Client: The target is [ribosomal protein bS18]-alanine N-acetyltransferase from Actinomycetota: MIKNISVCNLKMAKELEEIENEIFTTAWPSETIKQKINNKEFKYWVYKKNDKLVAYLGVQFINDFIEILGIGVIKEYRKNGIAGELMNELLDFFNKSSYLKIILEVRESNDTAKNLYTKLGFNKISKRKNYYKNEDADIYLKEKVYV

The starting design is a 70-residue minibinder: MSDRLEILRAEEPHPIGGGQPTAKYIVRFAGRKFLIRLPYEEVARESPEERVERLRRAILEGDIPVFELR

A model of the two together, with the target as the first chain:
């Protein structure tokens, strides 16, 4: 079986908080995550390997925009293409939807992620100073091409 | 007075993906809607009037990223 991605449900909220805490110094509390999952303005995809939640991608829908709230892979599973698989799942959803744009932030120093986003059709449009502790964020945008 | 800025929605600031707390505003200005994101530190002490003026400047001067919504 090759599909390891599913949409996050309420039963996964505590697991999601746990991996966000492992990946980032700040994380949404599980009660906040539950509220987001119940709110149609938000969507989370999760990646499971051997019944373990090892990665996630969370978004918020704002009018015609999709804003990426976070994407992360726990350290032992990095460099296995998992972030790319999650992004491809988002792009499949985006292409089938009426949303027109996706925005995200990424550490200025994260060349691997920036190369991935450029390959997926995102463009750097701006910068947020000191968005990460002692590091700027680059802002990337993907626009849907309609005929 | 030209066009008034109306704040349609303001969200509580929370960390996003390991970044600094961000305040989000959906505003109407000149018949158009915009998403504006500000560092919470900058907005925590602003009056409502100061906030409206900062959001107007963001749209008119482009000193921070502003995203037009449909």
């Amino acid at each position: 079986m090759i599909k390891n991605i599913s949409v996050c449900n309420l039963k996964m909220a505590k697991e999601l908080e746990e991996i966000e805490n492992e990946i980032f110094t700040t994380a949404w509390p599980s009660e906040t995550i539950k509220q987001k999952i119940n709110n149609k303005e938000f969507k989370y995809w999760v990646y499971k390997k051997n019944d373990k939640l090892v990665a996630y991608l969370g978004v918020q829908f704002i009018n015609d925009f999709i804003e990426i709230l976070g994407i992360g892979v726990i350290k032992e599973y990095r460099k296995n293409g998992i972030a790319g698989e999650l992004m491809n799942e988002l792009l499949d959803f985006f292409n089938k939807s009426s949303y027109l744009k996706i925005i995200l932030e990424v550490r200025e120093s994260n060349d691997t992620a920036k190369n991935l986003y450029t390959k997926l059709g995102f463009n750097k449009i701006s910068k947020r100073k000191n968005y990460y502790k002692n590091e700027d964020a680059d802002i990337y945008l993907k626009e849907k091409v309609y005929v | 007075m030209s066009d008034r800025l109306e704040i349609l929605r303001a969200e509580e600031p929370h960390p996003i993906g390991g970044g600094q707390p961000t305040a989000k505003y959906i505003v109407r200005f000149a018949g158009r809607k915009f998403l504006i994101r500000l560092p919470y530190e900058e907005v925590a002490r602003e009056s409502p009037e100061e906030r409206v003026e900062r959001l107007r400047r963001a749209i008119l001067e482009g000193d921070i990223p502003v995203f037009e919504l449909r």

What does the site look like?

Consultant: Structures and outcomes alike are predictions from modelled complexes, not measurements. A binder loop, His14 to Gln20, lies against target Thr26, Trp28, Leu69 and Tyr131. From the binder's strands, Arg9 pairs with target Glu41, Lys24 with target Glu67, and Arg37 with target Glu67 and Glu105. The binder's tail covers a hydrophobic patch including target Ile62, Phe65 and Ile103.

Client: With the start as incumbent, what happens to binding if we give the binder p.Ile26Arg + p.Phe67Met?

Consultant: Predicted binding gets weaker, so the start stays. On the second strand, binder Arg26 still rests on target Ile62 and adds a hydrogen bond to target Asn63. In the tail, binder Met67 keeps the ring's target partners, Phe65, Ile103 and Ile125. A charge and a flexible chain may suit these greasy surfaces less well, but either mutation could be responsible.

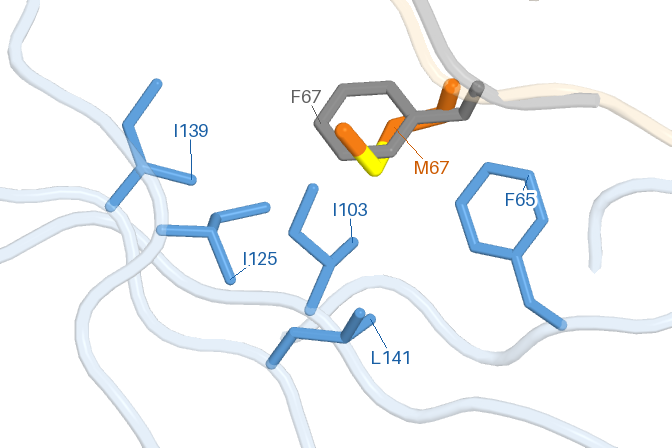
Binder p.Phe67Met, with the old side chain gray, the new one orange, and target residues including Phe65, Ile103 and Ile125 blue. The close-ups each come from a single predicted structure, whose polar contacts are dashed; the discussion ignores those that don't recur across predictions.

Client: Is complex formation favoured or disfavoured by p.Pro15Ala + p.Ile16Tyr?

Consultant: Favoured, in the prediction, and this mutant becomes the incumbent. Binder Ala15 touches target Thr26 as proline does. Binder Tyr16 keeps isoleucine's contact with target Leu69, reaches target Trp28, and adds a backbone hydrogen bond to target Tyr131. A broad ring plausibly fills this aromatic corner better, though alanine may contribute too.

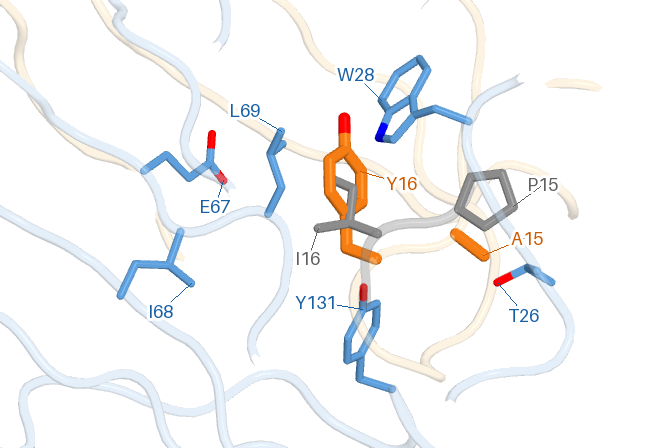
Binder p.Pro15Ala + p.Ile16Tyr with target Thr26, Trp28, Leu69 and Tyr131.

Client: What verdict would you give p.Arg9Lys + p.Lys33Ser?

Consultant: Neutral; predicted binding is flat, and the incumbent stays. On the first strand, binder Lys9 preserves the salt bridge to target Glu41, so either positive side chain seems to serve. On the third, binder Lys33 only grazes target Asn63, leaving little for serine to lose.

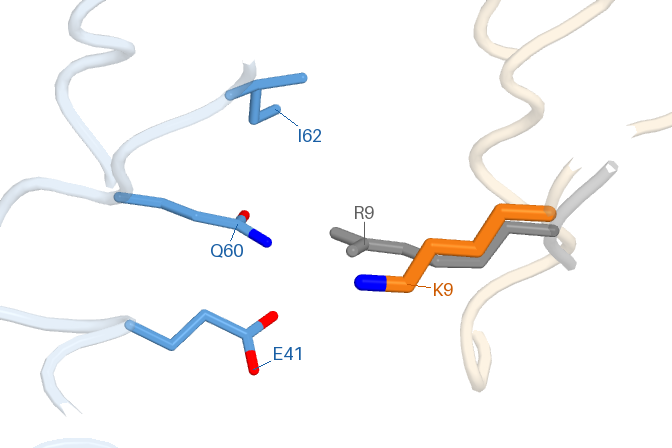
Binder p.Arg9Lys with target Glu41, Gln60 and Ile62.

Client: Should p.Tyr16Ile + p.Leu35Phe be considered a downgrade from the incumbent?

Consultant: Yes, a predicted downgrade. Binder Ile16 still meets target Trp28 and Leu69 but lacks the backbone hydrogen bond to target Tyr131. On the third strand, binder Phe35 sits on target Ile62 as leucine does. This fits a preference for a ring at binder position 16, although the bulkier Phe35 may also cost something.

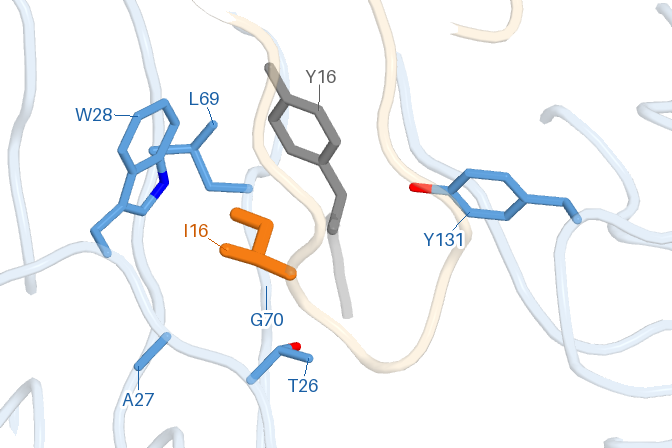
Binder p.Tyr16Ile with target Trp28, Leu69 and Tyr131.

Client: What happens to binding with p.Lys33Tyr + p.Arg37Glu?

Consultant: It is predicted to get much weaker. Binder Arg37, on the third strand, bridges target Glu67 and Glu105; glutamate instead puts a negative charge beside both. A new salt bridge to target Arg128 apparently cannot compensate. Binder Tyr33 makes no lasting contact, so the charge reversal is the likelier cause.

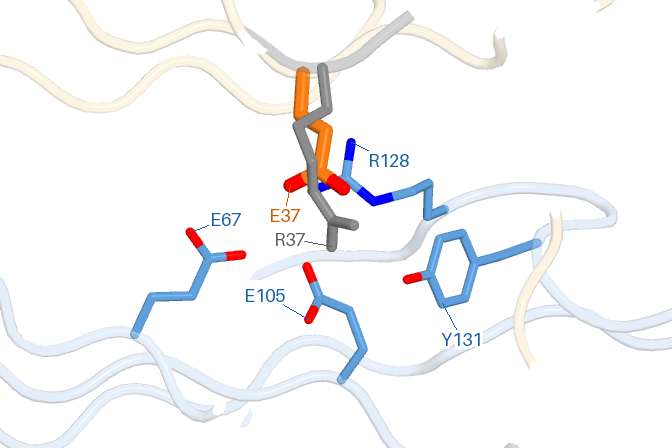
Binder p.Arg37Glu with target Glu67, Glu105 and Arg128.

Client: Does p.Arg9Ala + p.Tyr16Phe favour or disfavour the complex?

Consultant: It disfavours the modelled complex. Binder Phe16 retains tyrosine's packing on target Trp28 and Leu69 and its backbone hydrogen bond, none of which appears to need the hydroxyl. Binder Ala9 loses the salt bridge to target Glu41, which is the more evident explanation, though the two mutations are not separated.

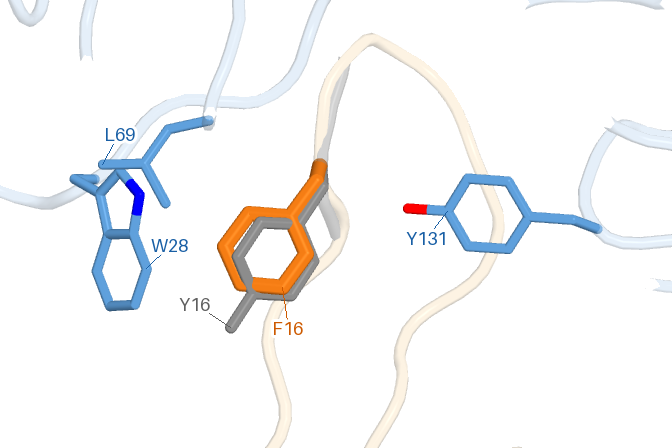
Binder p.Tyr16Phe with target Trp28, Leu69 and Tyr131.

Client: What is your verdict on p.Tyr16Asn + p.Tyr25Phe?

Consultant: Unfavourable; computed binding goes down. Binder Asn16 keeps touching target Leu69 and hydrogen-bonds to target Glu67, but gives up target Trp28 and Tyr131. Binder position 25 has no steady contact in either form. One new polar bond seems a poor exchange for the ring's packing.

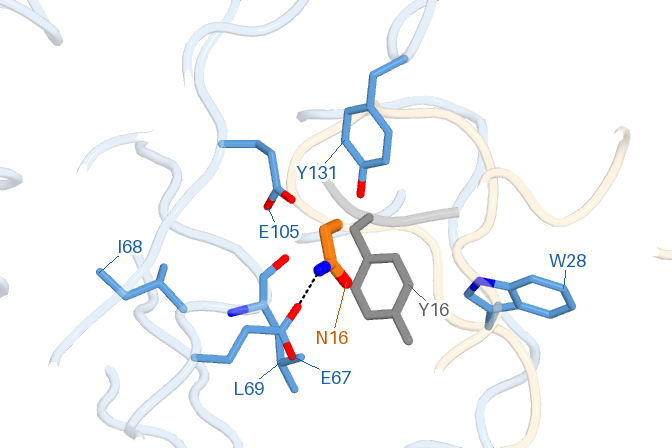
Binder p.Tyr16Asn with target Trp28, Glu67, Leu69 and Tyr131.

Client: Would p.Arg9Lys + p.Tyr16Asp + p.Glu41Ala + p.Ala44Glu be a downgrade?

Consultant: Yes, the prediction makes it a downgrade. Binder Asp16 hydrogen-bonds to target Tyr131, but leaves target Trp28 and brings a negative charge near target Glu67. Binder Lys9 keeps its salt bridge, and binder helix positions 41 and 44 make no stable contact. That points to the aspartate without proving it.

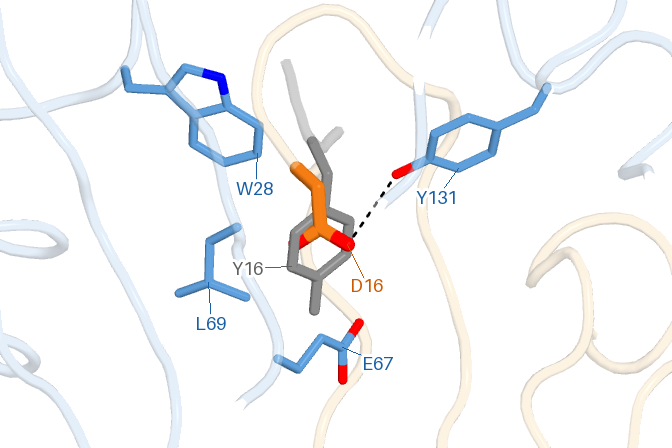
Binder p.Tyr16Asp with target Trp28, Glu67, Leu69 and Tyr131.

Client: What happens if we go with p.Tyr16Val + p.Gln20Phe + p.Lys24Gln + p.Arg70Lys?

Consultant: Predicted binding gets far weaker. Binder Val16 loses target Trp28, and Gln24, on the second strand, loses lysine's salt bridge to target Glu67 and hydrogen bond to target Gln60. Binder Phe20 adds packing on target Tyr132 and Lys133, while binder Lys70 keeps arginine's contacts. The losses presumably outweigh the extra packing.

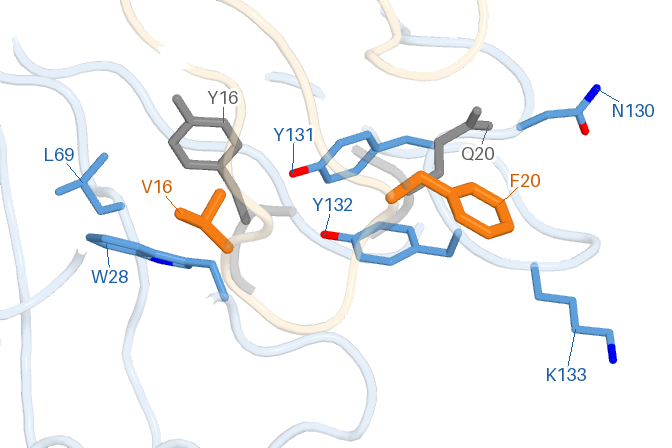
Binder p.Tyr16Val + p.Gln20Phe with target Trp28, Leu69, Tyr131, Tyr132 and Lys133.

Client: Is complex formation favoured or disfavoured by p.Glu12Pro + p.Ala23Ile?

Consultant: Favoured, as modelled, so both mutations join the incumbent. Neither original residue steadily contacts the target; binder Pro12 merely brushes target Trp28, and binder Ile23 makes no lasting contact. The contacts don't explain the gain. Proline might stiffen the loop, and isoleucine might stabilise the second strand.

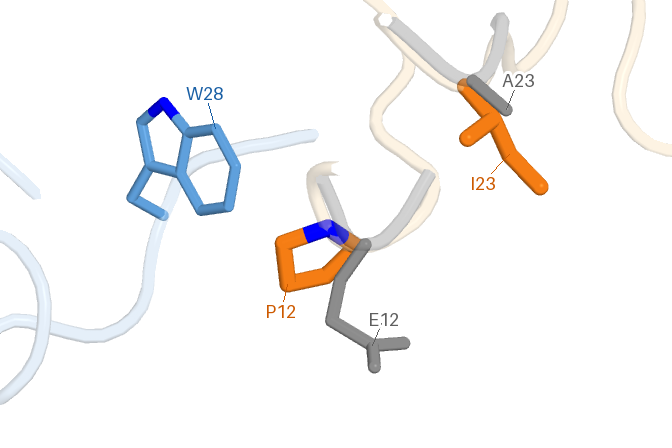
Binder p.Glu12Pro + p.Ala23Ile with target Trp28.

Client: How would you judge p.Ile26Val + p.Glu41Ala + p.Arg45Asn + p.Glu46Met?

Consultant: Favourable; predicted binding goes up, and this mutant is the new incumbent. Binder Val26 touches target Ile62 more lightly than isoleucine does. The other three positions, in the binder's first helix and the following loop, have no regular target partner before or after. No new contact accounts for the improvement, and no single mutation can take the credit.

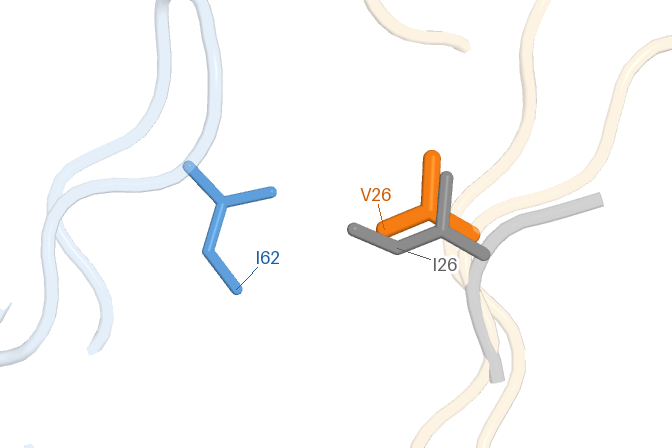
Binder p.Ile26Val with target Ile62.

Client: Should we count p.Gly17Ser + p.Gln20Thr + p.Pro65Gln + p.Phe67Met as a downgrade?

Consultant: Yes, a large predicted downgrade. The mutant has no reliable placement, so its contacts are unknown. In the incumbent, binder Gly17 skims target Leu69, binder Gln20 holds target Asn130 and Tyr131, and binder Pro65 and Phe67 both rest on target Ile139. Disturbing loop and tail together may loosen two anchors at once.

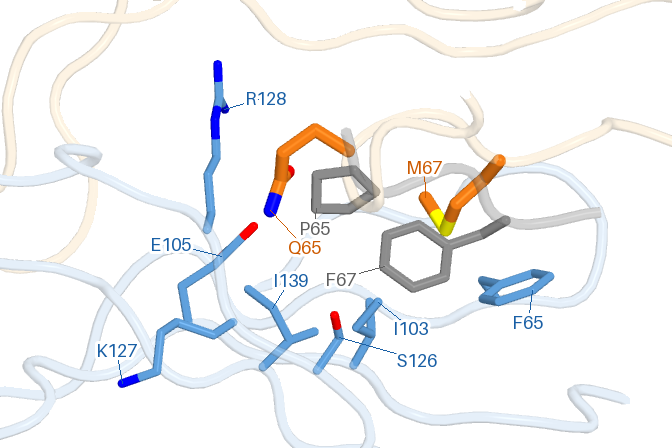
Binder p.Pro65Gln + p.Phe67Met with target Phe65, Ile103, Arg128 and Ile139.

Client: How does binding respond to p.His14Phe + p.Gly17Trp + p.Phe67Ile + p.Glu68Tyr?

Consultant: It is expected to weaken sharply. Binder Trp17 makes new contacts with target Ile68, Leu69, Glu105 and Tyr132. However, binder Phe14 loses histidine's hydrogen bond to target Trp28, and binder Ile67 no longer reaches target Ile125 or Ile139. Binder position 68 stays marginal. Those losses may dominate, or tryptophan may strain a loop suited to glycine.

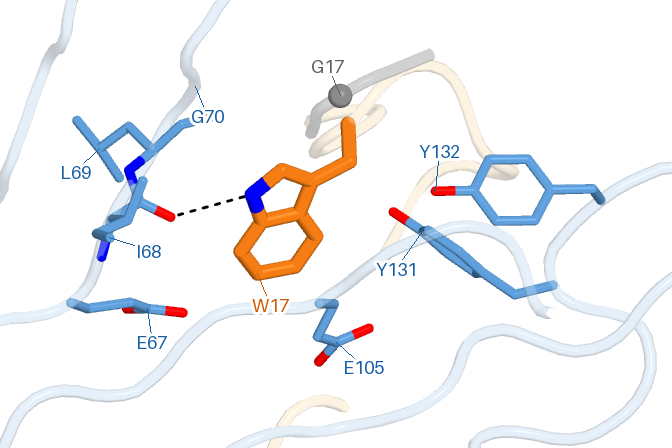
Binder p.Gly17Trp with target Ile68, Leu69, Glu105 and Tyr132.

Client: Is the complex favoured or disfavoured by p.Gly17Pro + p.Glu68Asp + p.Leu69Ile + p.Arg70Pro?

Consultant: Strongly disfavoured in the prediction, with no trustworthy arrangement to inspect. In the incumbent, binder Leu69 lies on target Ile62, Asn63 and Phe65, and binder Arg70 makes backbone hydrogen bonds to target Asn63 and Asp64. Proline restricts the backbone and removes its amide hydrogen, so it could upset either loop or tail, but the cause is unresolved.

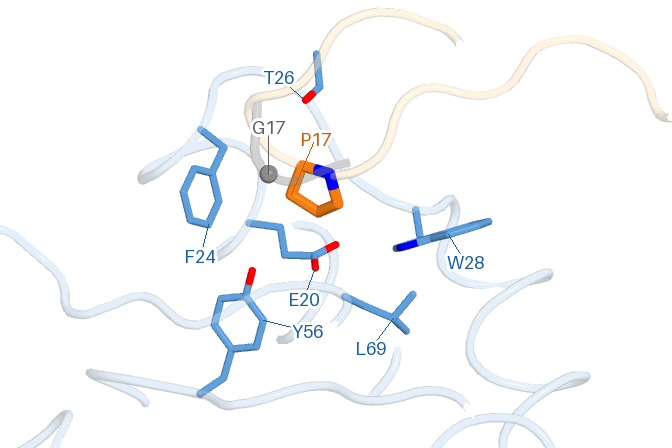
Binder p.Gly17Pro with target Phe24, Thr26, Trp28 and Leu69.

Client: What verdict does p.Glu68Asp + p.Leu69Glu get?

Consultant: Very unfavourable; predicted binding drops steeply, and the mutant cannot be placed with confidence. Binder Glu68 only grazes target Phe65 and Lys101, whereas binder Leu69 nestles against target Ile62 and Phe65. Putting a charge on that hydrophobic patch is the likelier problem, though p.Glu68Asp, shared with the previous mutant, cannot be cleared.

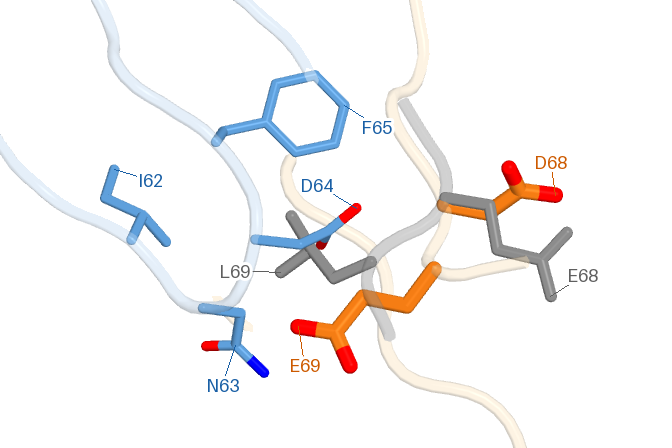
Binder p.Glu68Asp + p.Leu69Glu, laid onto the incumbent's pose, with target Ile62, Asn63, Asp64 and Phe65.

Client: Is p.Lys24Thr + p.Arg37Tyr + p.Pro65Leu + p.Phe67Met a downgrade from the incumbent?

Consultant: Yes, a severe one by prediction, again without a dependable complex. The mutant removes both positive charges that pair with target Glu67, including the one that also serves target Glu105. It also replaces two tail residues that cover target Ile139 and its surroundings. Lost charge pairing and altered packing could both contribute.

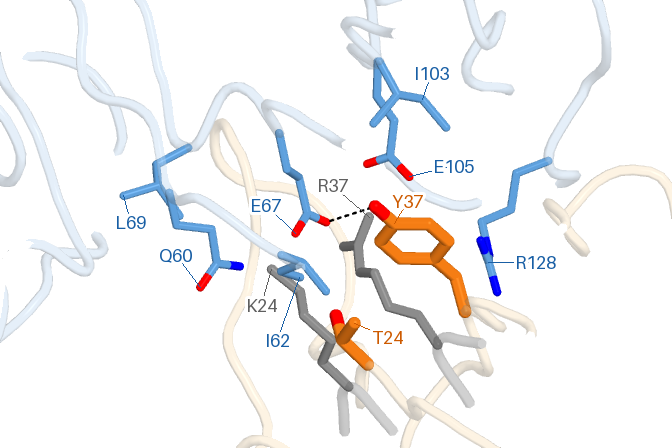
Binder p.Lys24Thr + p.Arg37Tyr with target Gln60, Glu67, Glu105 and Arg128.

Client: What happens to binding with p.Pro12Glu + p.Ala41Asp?

Consultant: Nothing really; predicted binding is roughly unchanged, and the incumbent stays. Neither binder position holds a steady contact in either form, although neighbouring binder Glu11 loses a salt bridge to target Lys36. That bridge and the proline both look dispensable here, hinting that binder Ile23 may matter more in the earlier gain.

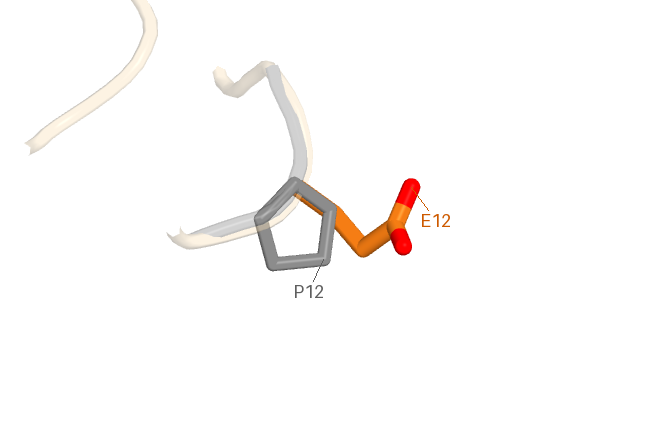
Binder p.Pro12Glu, with no target residue near enough to draw.

Client: Does p.His14Pro + p.Pro21Leu favour or disfavour complex formation?

Consultant: It is computed to disfavour it heavily, so the incumbent stays. Binder Pro14 still touches target Trp28 but loses histidine's hydrogen bond to it and the contact with target Ala27. Binder Tyr16 also loses its backbone bond to target Tyr131. Binder position 21 has no steady partner either way, yet adding one proline and removing another may reshape the loop.

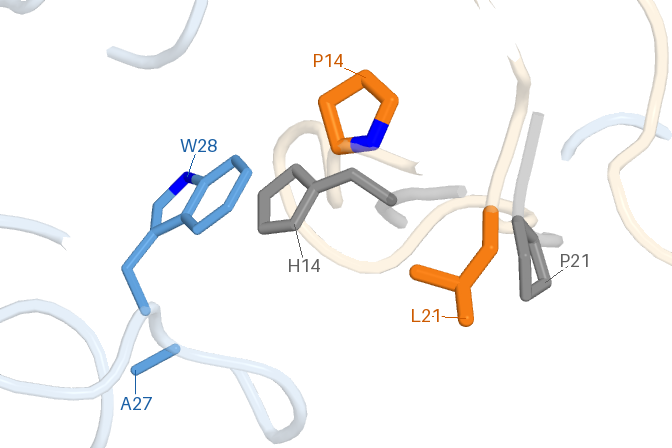
Binder p.His14Pro + p.Pro21Leu with target Ala27 and Trp28.

Client: Which design comes out best overall?

Consultant: The one carrying p.Glu12Pro + p.Pro15Ala + p.Ile16Tyr + p.Ala23Ile + p.Ile26Val + p.Glu41Ala + p.Arg45Asn + p.Glu46Met. It is predicted to bind far better than the start, with a confidently modelled interface. Its sequence is: MSDRLEILRAEPPHAYGGGQPTIKYVVRFAGRKFLIRLPYAEVANMSPEERVERLRRAILEGDIPVFELR

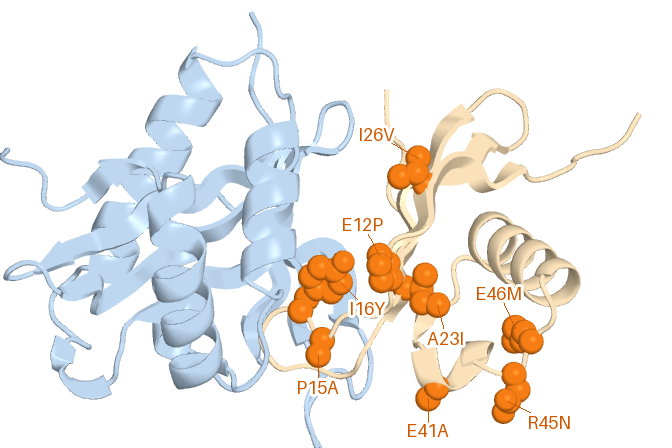
The whole final complex, with the target pale blue, the binder pale orange, and side chains that differ from the start as orange spheres.

Client: So what does this target want from a binder?

Consultant: The predictions favour three contact regions, though every mutant combines mutations, so individual preferences are inferences. In the binder's loop, they favour an aromatic residue at 16 against target Trp28 and Leu69, with His14 hydrogen-bonding to target Trp28, glycine at 17, and Gln20 against target Tyr131.

On the binder's strands, they favour positive charges facing the target's acids: arginine or lysine at 9 for target Glu41, Lys24 for target Glu67, and Arg37 for target Glu67 and Glu105. In the binder's tail, they favour hydrophobic Pro65, Phe67 and Leu69 over target Ile62, Phe65, Ile103, Ile125 and Ile139, with the backbone at binder position 70 free to hydrogen-bond.

They argue against removing or reversing those positive charges, against small or polar residues at binder position 16, and against replacing binder Phe67, charging binder position 69, or putting proline at binder positions 14, 17 or 70. Extra contacts do not guarantee a predicted gain, and some gains come with no evident new contact.